Scientist: What is the target, and where does the antibody sit on it?

Colleague: It is a DUF1918 domain-containing protein from Streptomyces, possibly just one domain. The site is mostly loops and strands, rich in arginines and acidic residues.

Scientist: Here is the target: MTGGGSGRGEESEEEPPEVAIGSAVRDLRDGRVGDVLDVRPGLVRLRPLCGGREWEAAPDEIRPLTPREQLSARLAAANARSRHPRP

And the starting antibody Fv: VH: QVQLQQSGPDVVRPGVSVKISCKGSGYTFTDYAMHWVKQSHAKSLEWIGVIDPEDGRTKYNQKFKGKAAITVDKSSSTAYLELARLTSEDSAIYYCASLMFDSDRDYWGQGTSVTVSS VL: DIVLTQSPATLSVTPGDSVSLSCRASQTVDYSLHWYQQKSHESPRLLIKYATTRLSGIPSRFSGSGSGTDFTLSINSVETEDFGMYFCQQLFHMPLTFGAGTKLELK

Co-folded model of the target and the binder:
């Protein structure tokens, strides 16, 4: 039974289908590409593909990579890791 | 070589609109968001907004809502900034810019001067 | 909106001097702070991304430090080609915002 909480007249926050844990996204603010680590209402936590500091974005500040973009980014990240392994 | 080439300067009368173009070349246009920045007096910089050329999604500085419209044409790798109902406060240099952190570079257009004369 | 306050407004120096430019944010921007250089009649150029990371091709005399609300761009041994405007920009919250700039000029 799910009737609580809807009495405020707001649309409920929905997790966008294309922002799934483990998928790659682009941040519109600065162009970074990252993997989705966690999704909460209003907040997505991201990890760089090649290591580095995790960051957060609002769902409307990011978009999923297309299949072409994801393949290209994953390949570039794999090549970078084989040359400069993480500590 | 990556280039962002902007349309030439405009001198316009108050109340009309202007549309500035920014053509990207030397890279995959749809991979990187395109920002627009206004530079007015004393070299102060204001962010107008951003468009993702892949899906056309935009975000605007609230200050420019109703003033600015950002669009892209993917087939020509060109972004546009339209400024409506111009006043003297809109006289400035307008830049398109793209951060390409994957390439560890930023790219800016050369700027487009807009002069609104009474 | 996050306000970035740059100080000083102007630095007058002799080539060879070392200088520090300040940028302070009205609220935390974590590490999402970039530094740009703009020479006369040119477009801005990114020098430092995420507070501390120098871009390829930027001379090592430029360095960035800080996080949160207090940031510094340092130039060791200023050269004549360094004169111009320096802006900070935050990318933590939209709208993205810039500081008013610091002018670096010949004394």
């Amino acid at each position: 039974m799910t009737g609580g909480g809807s009495g405020r007249g707001e649309e409920s926050e929905e997790e966008p289908p294309e922002v799934a844990i483990g998928s790659a996204v682009r941040d519109l603010r600065d162009g970074r590409v990252g993997d989705v680590l966690d999704v909460r209402p209003g907040l997505v936590r991201l990890r760089p593909l090649c290591g580095g500091r995790e960051w957060e974005a609002a769902p409307d500040e990011i978009r999923p990579l297309t299949p072409r973009e994801q393949l290209s980014a994953r390949l570039a990240a794999a090549n970078a890791r084989s040359r400069h392994p993480r500590p | 070589q990556v280039q962002l080439q902007q349309s030439g300067p405009d001198v316009v009368r108050p109340g009309v609109s202007v549309k500035i173009s920014c053509k990207g070349s030397g890279y995959t246009f749809t991979d990187y968001a395109m920002h627009w920045v206004k530079q007015s007096h004393a070299k102060s910089l204001e962010w107008i907004g951003v468009i993702d050329p892949e899906d056309g999604r935009t975000k605007y500085n609230q200050k420019f809502k109703g003033k600015a419209a950002i669009t892209v044409d993917k087939s020509s790798s060109t972004a546009y900034l339209e400024l409506a109902r111009l006043t003297s406060e809109d006289s400035a240099i307008y830049y398109c810019a793209s951060l390409m952190f994957d390439s560890d570079r930023d790219y800016w257009g050369q700027g487009t001067s807009v002069t609104v004369s009474s | 909106d996050i306000v970035l306050t740059q100080s000083p407004a102007t630095l007058s120096v002799t080539p060879g001097d070392s200088v520090s430019l300040s940028c302070r944010a009205s609220q935390t921007v974590d590490y999402s702070l970039h530094w740009y250089q703009q020479k006369s009649h040119e477009s801005p150029r990114l020098l430092i991304k995420y507070a501390t990371t120098r871009l390829s091709g930027i001379p090592s005399r430029f360095s960035g430090s800080g996080s949160g609300t207090d940031f510094t761009l340092s130039i060791n041994s200023v050269e004549t080609e360094d004169f111009g405007m320096y802006f900070c920009q935050q990318l933590f919250h939209m709208p993205l915002t810039f500081g008013a700039g610091t002018k670096l000029e010949l004394k």

Colleague: I'll number each chain sequentially, with H: for heavy, L: for light and no prefix for the target. All structures and binding effects here come from prediction, with no laboratory measurement. Each mutant is made from the running best and compared with it, and only improvements are kept.

Scientist: What does H:T28→S + H:Y32→E do in CDR-H1?

Colleague: Predicted binding is essentially unchanged. H:S28 grazes R68 as the threonine does. H:E32 turns a faint contact with R26 into a salt bridge, but H:E54 comes away from R63, which may offset that gain.

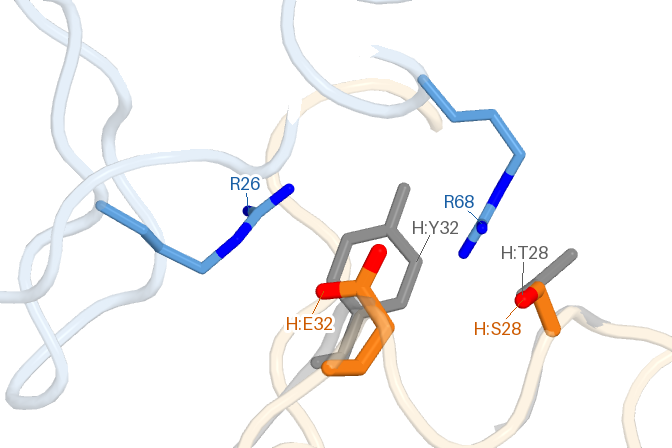
H:Y32→E and H:T28→S near R26 and R68, with the old binder overlaid on the new pose, old side chains gray, new ones orange and target residues blue. Only one of the repeated predictions is pictured each time, with dashes for its possible hydrogen bonds; a bond that most other predictions lack is treated as absent in the text.

Scientist: And H:H35→M + H:E54→S, in CDR-H1 and CDR-H2?

Colleague: Predicted binding is greatly reduced. Originally H:H35 brushes L28 and R29, while H:E54 rests against R63 and T66. The mutant cannot be placed reliably, so its contacts are unknown and either mutation could be responsible.

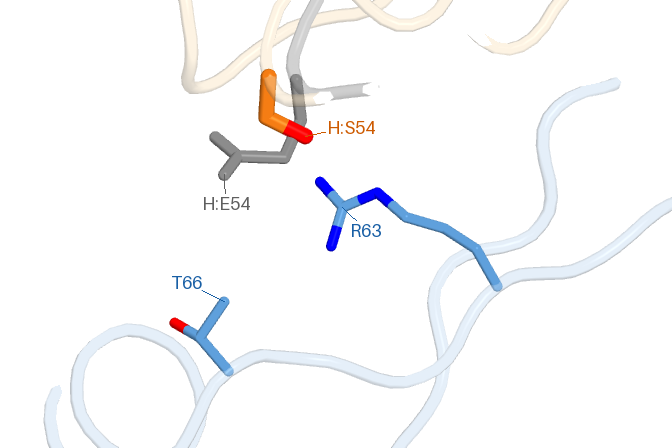
H:E54→S with target R63 and T66.

Scientist: How about H:A33→G + L:F92→I, in CDR-H1 and CDR-L3?

Colleague: It is about an equal predicted binder, though it docks differently. Position H:33 trades a light touch on L28 for one on L71. L:F92's backbone hydrogen bond to R29 gives way to L:I92 lying against R47.

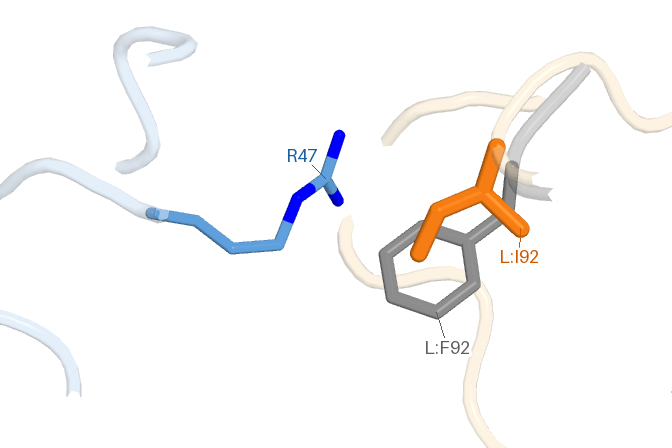
L:F92→I beside R47, with the old binder overlaid on the new pose.

Scientist: What about H:Y32→T + L:F92→Y?

Colleague: The modelled interface is no better or worse, with some movement of the antibody. The shorter H:T32 loses the marginal contact with R26. L:Y92 keeps the bond to R29, which uses the backbone and so needs no particular ring.

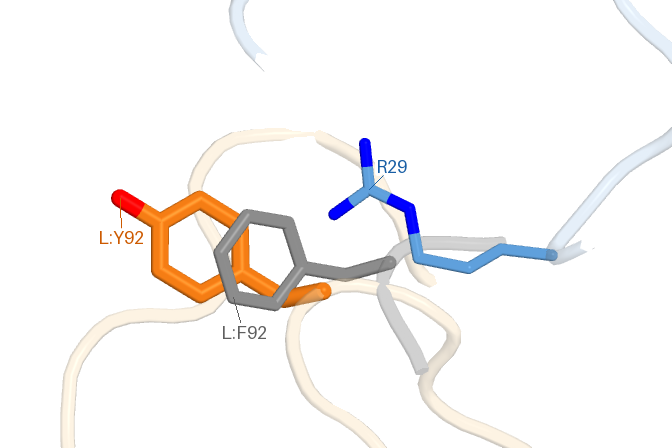
L:F92→Y with target R29.

Scientist: Take H:L99→N + L:D30→W, in CDR-H3 and CDR-L1.

Colleague: Predicted binding stays about level. H:L99 lies against target D30, whereas H:N99 finds no lasting partner. In a different binding arrangement, the previously idle L:30 puts its tryptophan against L37, and that hydrophobic contact may compensate.

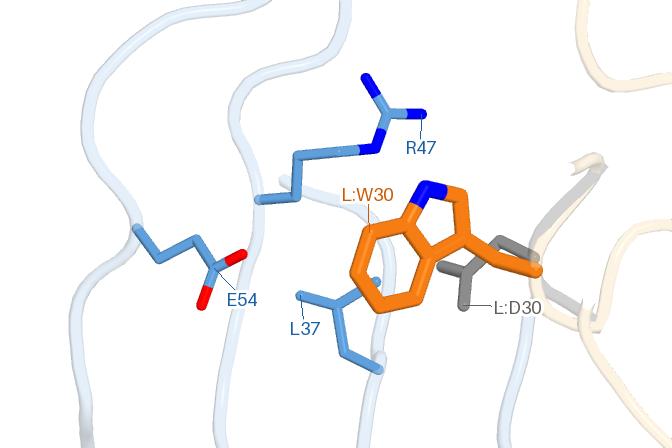
L:D30→W among L37, R47 and E54, with the old binder overlaid on the new pose.

Scientist: And H:K59→Y + L:D30→A, in CDR-H2 and CDR-L1?

Colleague: That is predicted to impair binding. H:K59's salt bridge to D60 disappears, and the antibody relocates, with H:Y59 against A78 and N79 and L:A30 skimming L37. The lost charge pair is a plausible cause, though not isolated.

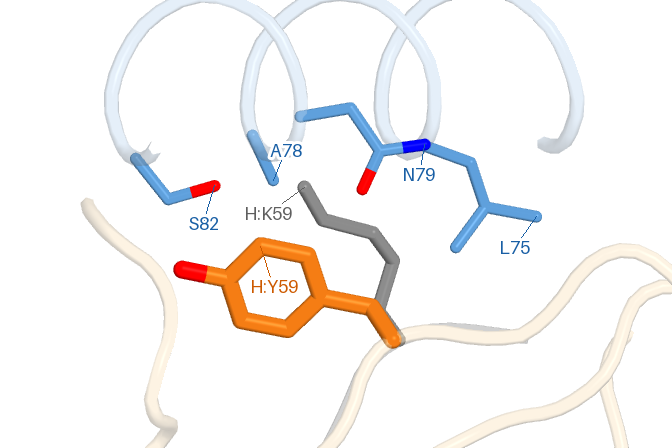
H:K59→Y near L75, A78, N79 and S82, with the old binder overlaid on the new pose.

Scientist: What happens with H:T28→L + H:D31→S?

Colleague: Predicted binding hardly moves. H:L28 gives up the slight contact with R68. H:S31 keeps the backbone hydrogen bond to R26 but sheds both the aspartate's salt bridge to R68 and its like-charge encounter with E69. Those effects may cancel.

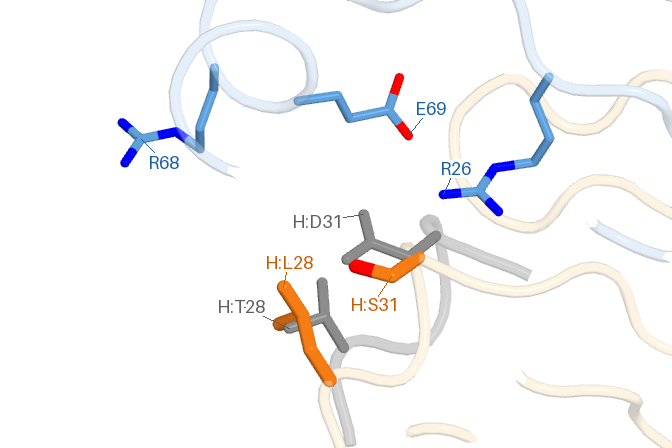
H:D31→S and H:T28→L with R26, R68 and E69.

Scientist: How does H:L99→H + L:Y50→W fare?

Colleague: It is a poorer predicted binder. H:H99 loses contact with D30. In CDR-L2, L:Y50 hydrogen-bonds to D30 and R32, but the bulkier L:W50 ends up against G22 and R74 in another orientation. Both positions let go of the same loop, so I can't separate their effects.

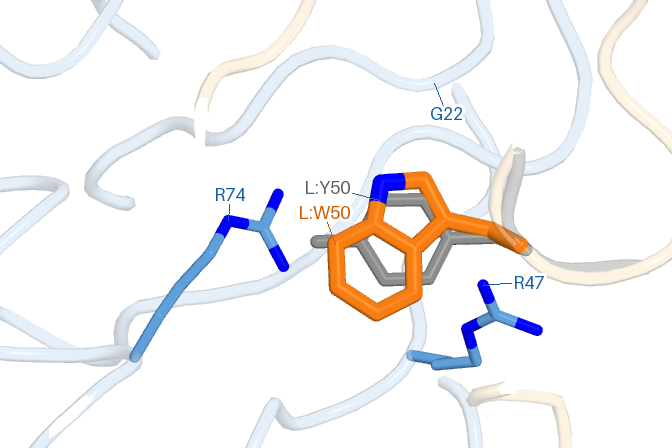
L:Y50→W near G22, R47 and R74, with the old binder overlaid on the new pose.

Scientist: What about H:F101→A + L:Y31→D, in CDR-H3 and CDR-L1?

Colleague: The modelled interface improves, making this the running best. L:Y31 merely leans on R53, while L:D31 forms a salt bridge with it. H:F101 covers D30 and R32; the small H:A101 sits against G31 and R32, perhaps allowing a closer approach. H:D31 also gains a backbone hydrogen bond to R63 and contact with E69, and H:R57 reaches S12. Either mutation could be driving the improvement.

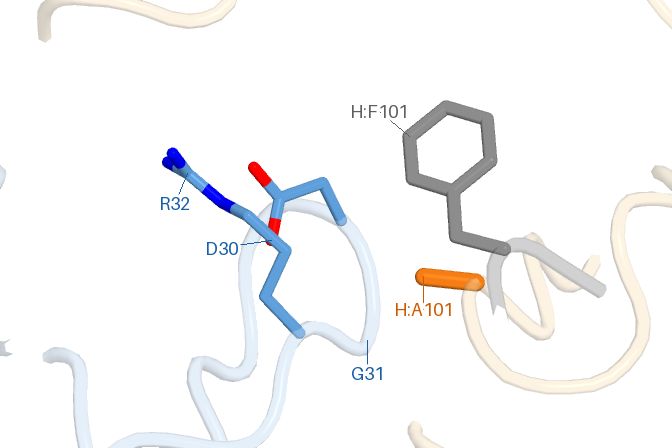
H:F101→A with D30, G31 and R32.

Scientist: On that background, H:T28→I + H:L99→R?

Colleague: Predicted binding is improved, and both mutations carry forward. H:I28 makes real contact with R68, plausibly through its larger hydrophobic surface. H:R99 lies against D30 as leucine does; the charges are complementary, but no salt bridge appears. The gain comes despite H:R57 leaving S12 and H:T58 losing hydrogen bonds to E10 and S12.

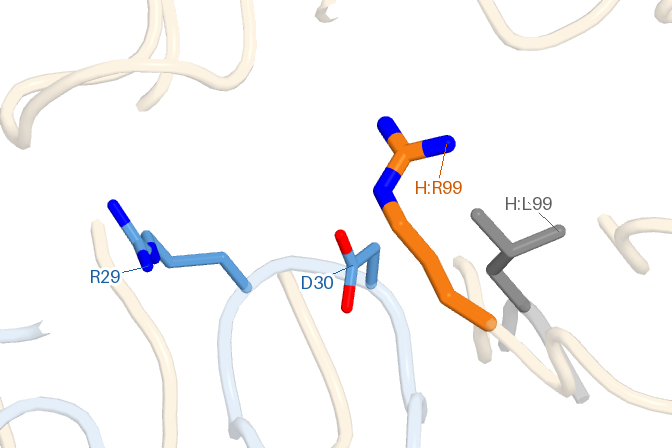
H:L99→R with R29 and D30.

Scientist: And H:D55→N + H:R99→P?

Colleague: This is a better predicted binder and becomes the running best. In CDR-H2, H:D55 has no consistent partner, and the neutral H:N55 only brushes R63. H:P99 keeps the contact with D30, so that contact needs no positive charge. Proline might hold CDR-H3 in a useful shape, but the contacts alone don't explain the gain.

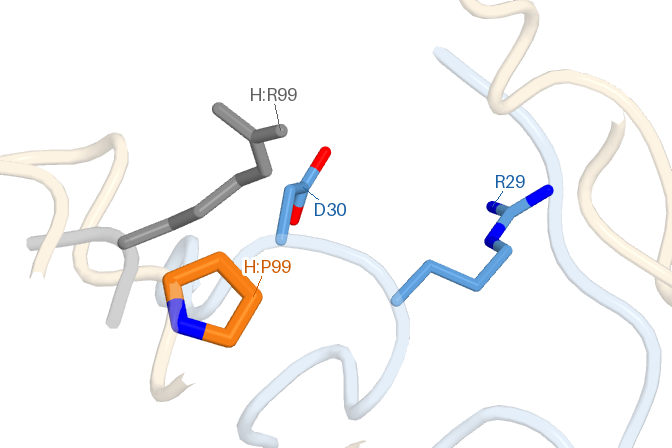
H:R99→P with R29 and D30.

Scientist: What does H:V50→I + H:D52→E do in CDR-H2?

Colleague: The modelled interface deteriorates. H:I50 meets L28 more fully than valine, and H:R57 gains a hydrogen bond to the I62 backbone. H:E52 still touches L28 and R63 but loses aspartate's salt bridge to R63, and H:T30 and H:E54 lose that arginine too. The extra methylene may misplace the carboxylate.

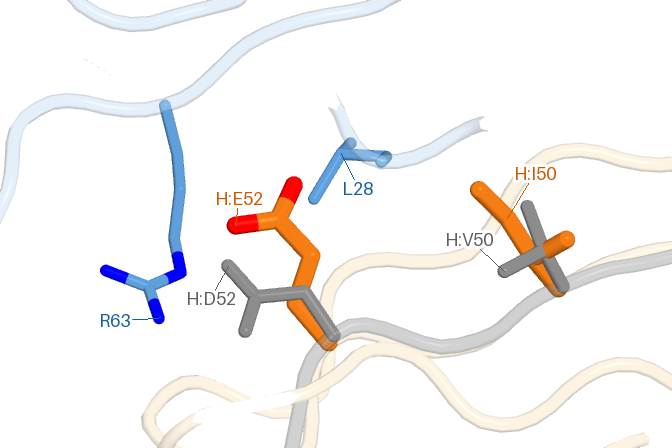
H:D52→E and H:V50→I with L28 and R63.

Scientist: How about H:P99→L + L:L91→Q?

Colleague: Predicted binding is reduced. H:L99 still contacts D30. In CDR-L3, L:Q91 keeps the backbone hydrogen bond to R29 but loses leucine's contact with D30, and a new bond from H:H35 to the R29 backbone doesn't make up the difference. Losing either proline's rigidity or the hydrophobic side chain at L:91 could explain it.

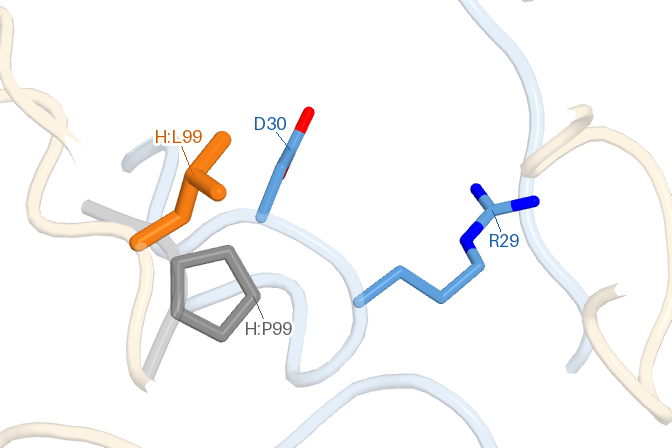
H:P99→L with R29 and D30.

Scientist: And H:D31→Y + H:Y32→F?

Colleague: The modelled interface holds about steady. H:Y31 retains the backbone hydrogen bonds to R26 and R63 and the contact with E69, without the charge repulsion. H:F32 rests on R26 as tyrosine does, so the hydroxyl looks dispensable. Framework residue H:A69 also reaches R8, to no evident benefit.

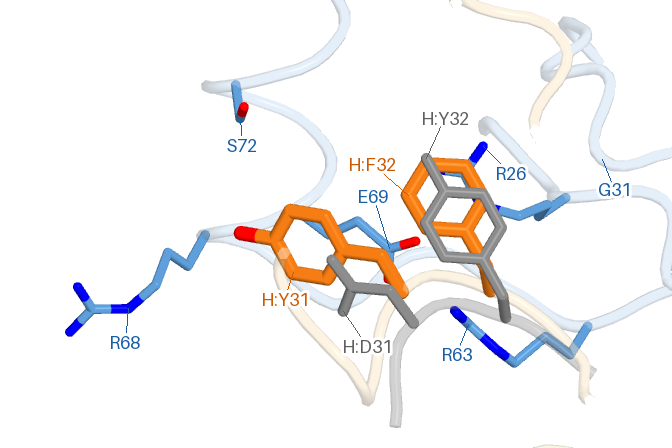
H:D31→Y and H:Y32→F with surrounding target residues including R26, R63 and E69.

Scientist: What comes of H:P99→Q + H:D102→E, both in CDR-H3?

Colleague: The pair is predicted to impair binding severely. H:Q99 loses proline's contact with D30, and H:102 moves from the edge of G31 and V33 to graze Q70. As the antibody slides, H:T30 and H:D52 lose contacts with R63, and H:R57 leaves P16. A changed CDR-H3 shape may unsettle the other loops.

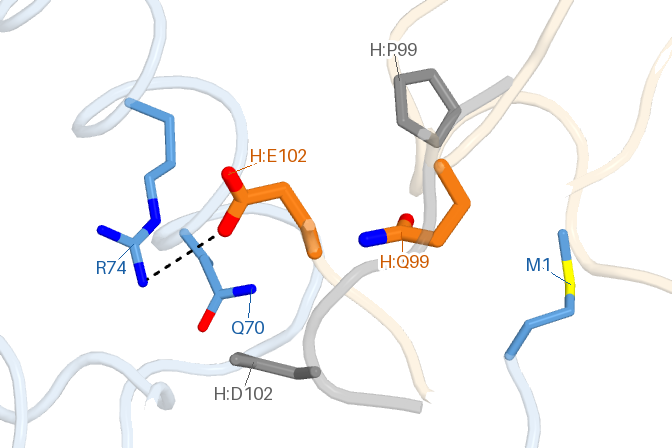
H:D102→E and H:P99→Q with M1, Q70 and R74, the old binder overlaid on the new pose.

Scientist: And H:D52→G + H:D102→G?

Colleague: It makes a poorer predicted binder. H:G52 loses the salt bridge to R63 and scarcely reaches L28, while H:G102 gives up its faint contacts with G31 and V33. The antibody moves, and H:T30's bond to R63 breaks. This again points to H:D52, though the glycines could also loosen their loops.

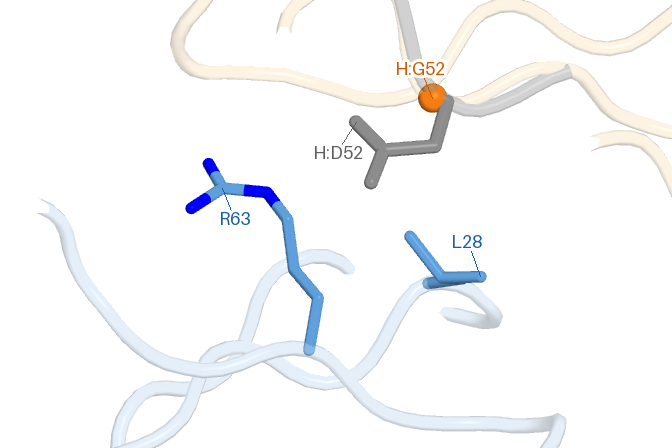
H:D52→G with L28 and R63.

Scientist: What about L:Y50→F + L:L91→F?

Colleague: Predicted binding is about the same. L:F50 loses the hydrogen bonds to D30 and R32 but still lies against R32, suggesting the ring matters more than the hydroxyl. L:F91 preserves leucine's backbone bond to R29 and contact with D30.

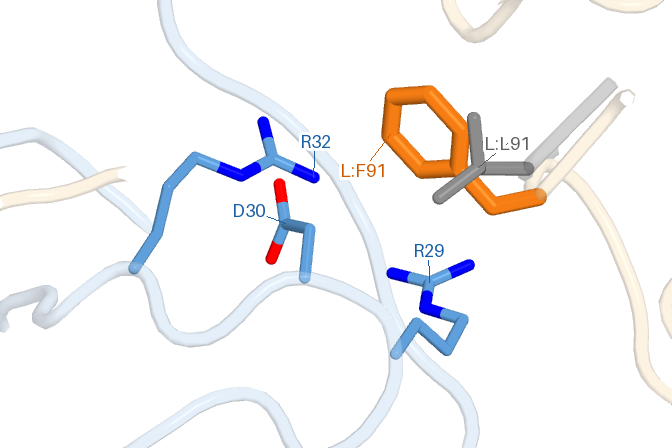
L:L91→F with R29, D30 and R32.

Scientist: Which design is best overall?

Colleague: The one carrying H:T28→I + H:D55→N + H:L99→P + H:F101→A + L:Y31→D. It is a far better predicted binder than the start, with a confidently modelled interface.

Its sequence is: VH: QVQLQQSGPDVVRPGVSVKISCKGSGYIFTDYAMHWVKQSHAKSLEWIGVIDPENGRTKYNQKFKGKAAITVDKSSSTAYLELARLTSEDSAIYYCASPMADSDRDYWGQGTSVTVSS VL: DIVLTQSPATLSVTPGDSVSLSCRASQTVDDSLHWYQQKSHESPRLLIKYATTRLSGIPSRFSGSGSGTDFTLSINSVETEDFGMYFCQQLFHMPLTFGAGTKLELK

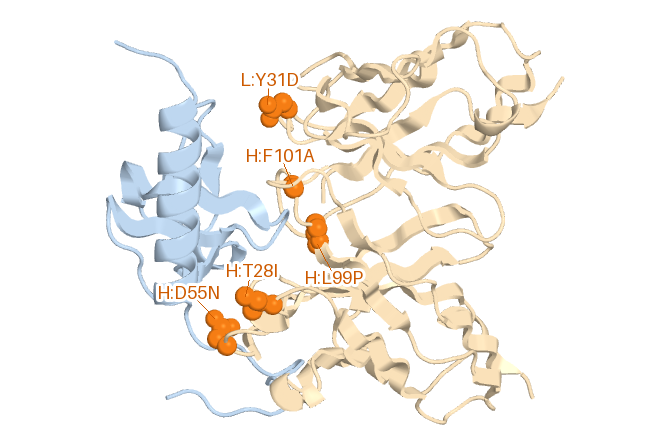
The final complex, target pale blue and binder pale orange, with side chains that differ from the start as orange spheres.

Scientist: So what does this target want from a binder?

Colleague: The predictions favor a close fit around L28 through R32. That means proline at H:99, a small H:A101 whose backbone bonds to D30, a hydrophobic leucine or phenylalanine at L:91, and tyrosine or phenylalanine at L:50. H:H35 bonds to the L28 backbone, and L:91 and L:92 hold R29 through their own backbones.

Around that core, they favor well-placed charge pairs: H:D52 with R63, H:K59 with D60 and L:D31 with R53. H:E54 adds contact with R63 and T66. H:31 bonds through its backbone and tolerates varied side chains.

They disfavor lengthening or removing the H:52 side chain, replacing H:P99 with leucine or glutamine, tryptophan at L:50, tyrosine at H:59, and changing H:H35 and H:E54 together. Every mutation comes paired with another, so these single-position preferences remain inferences.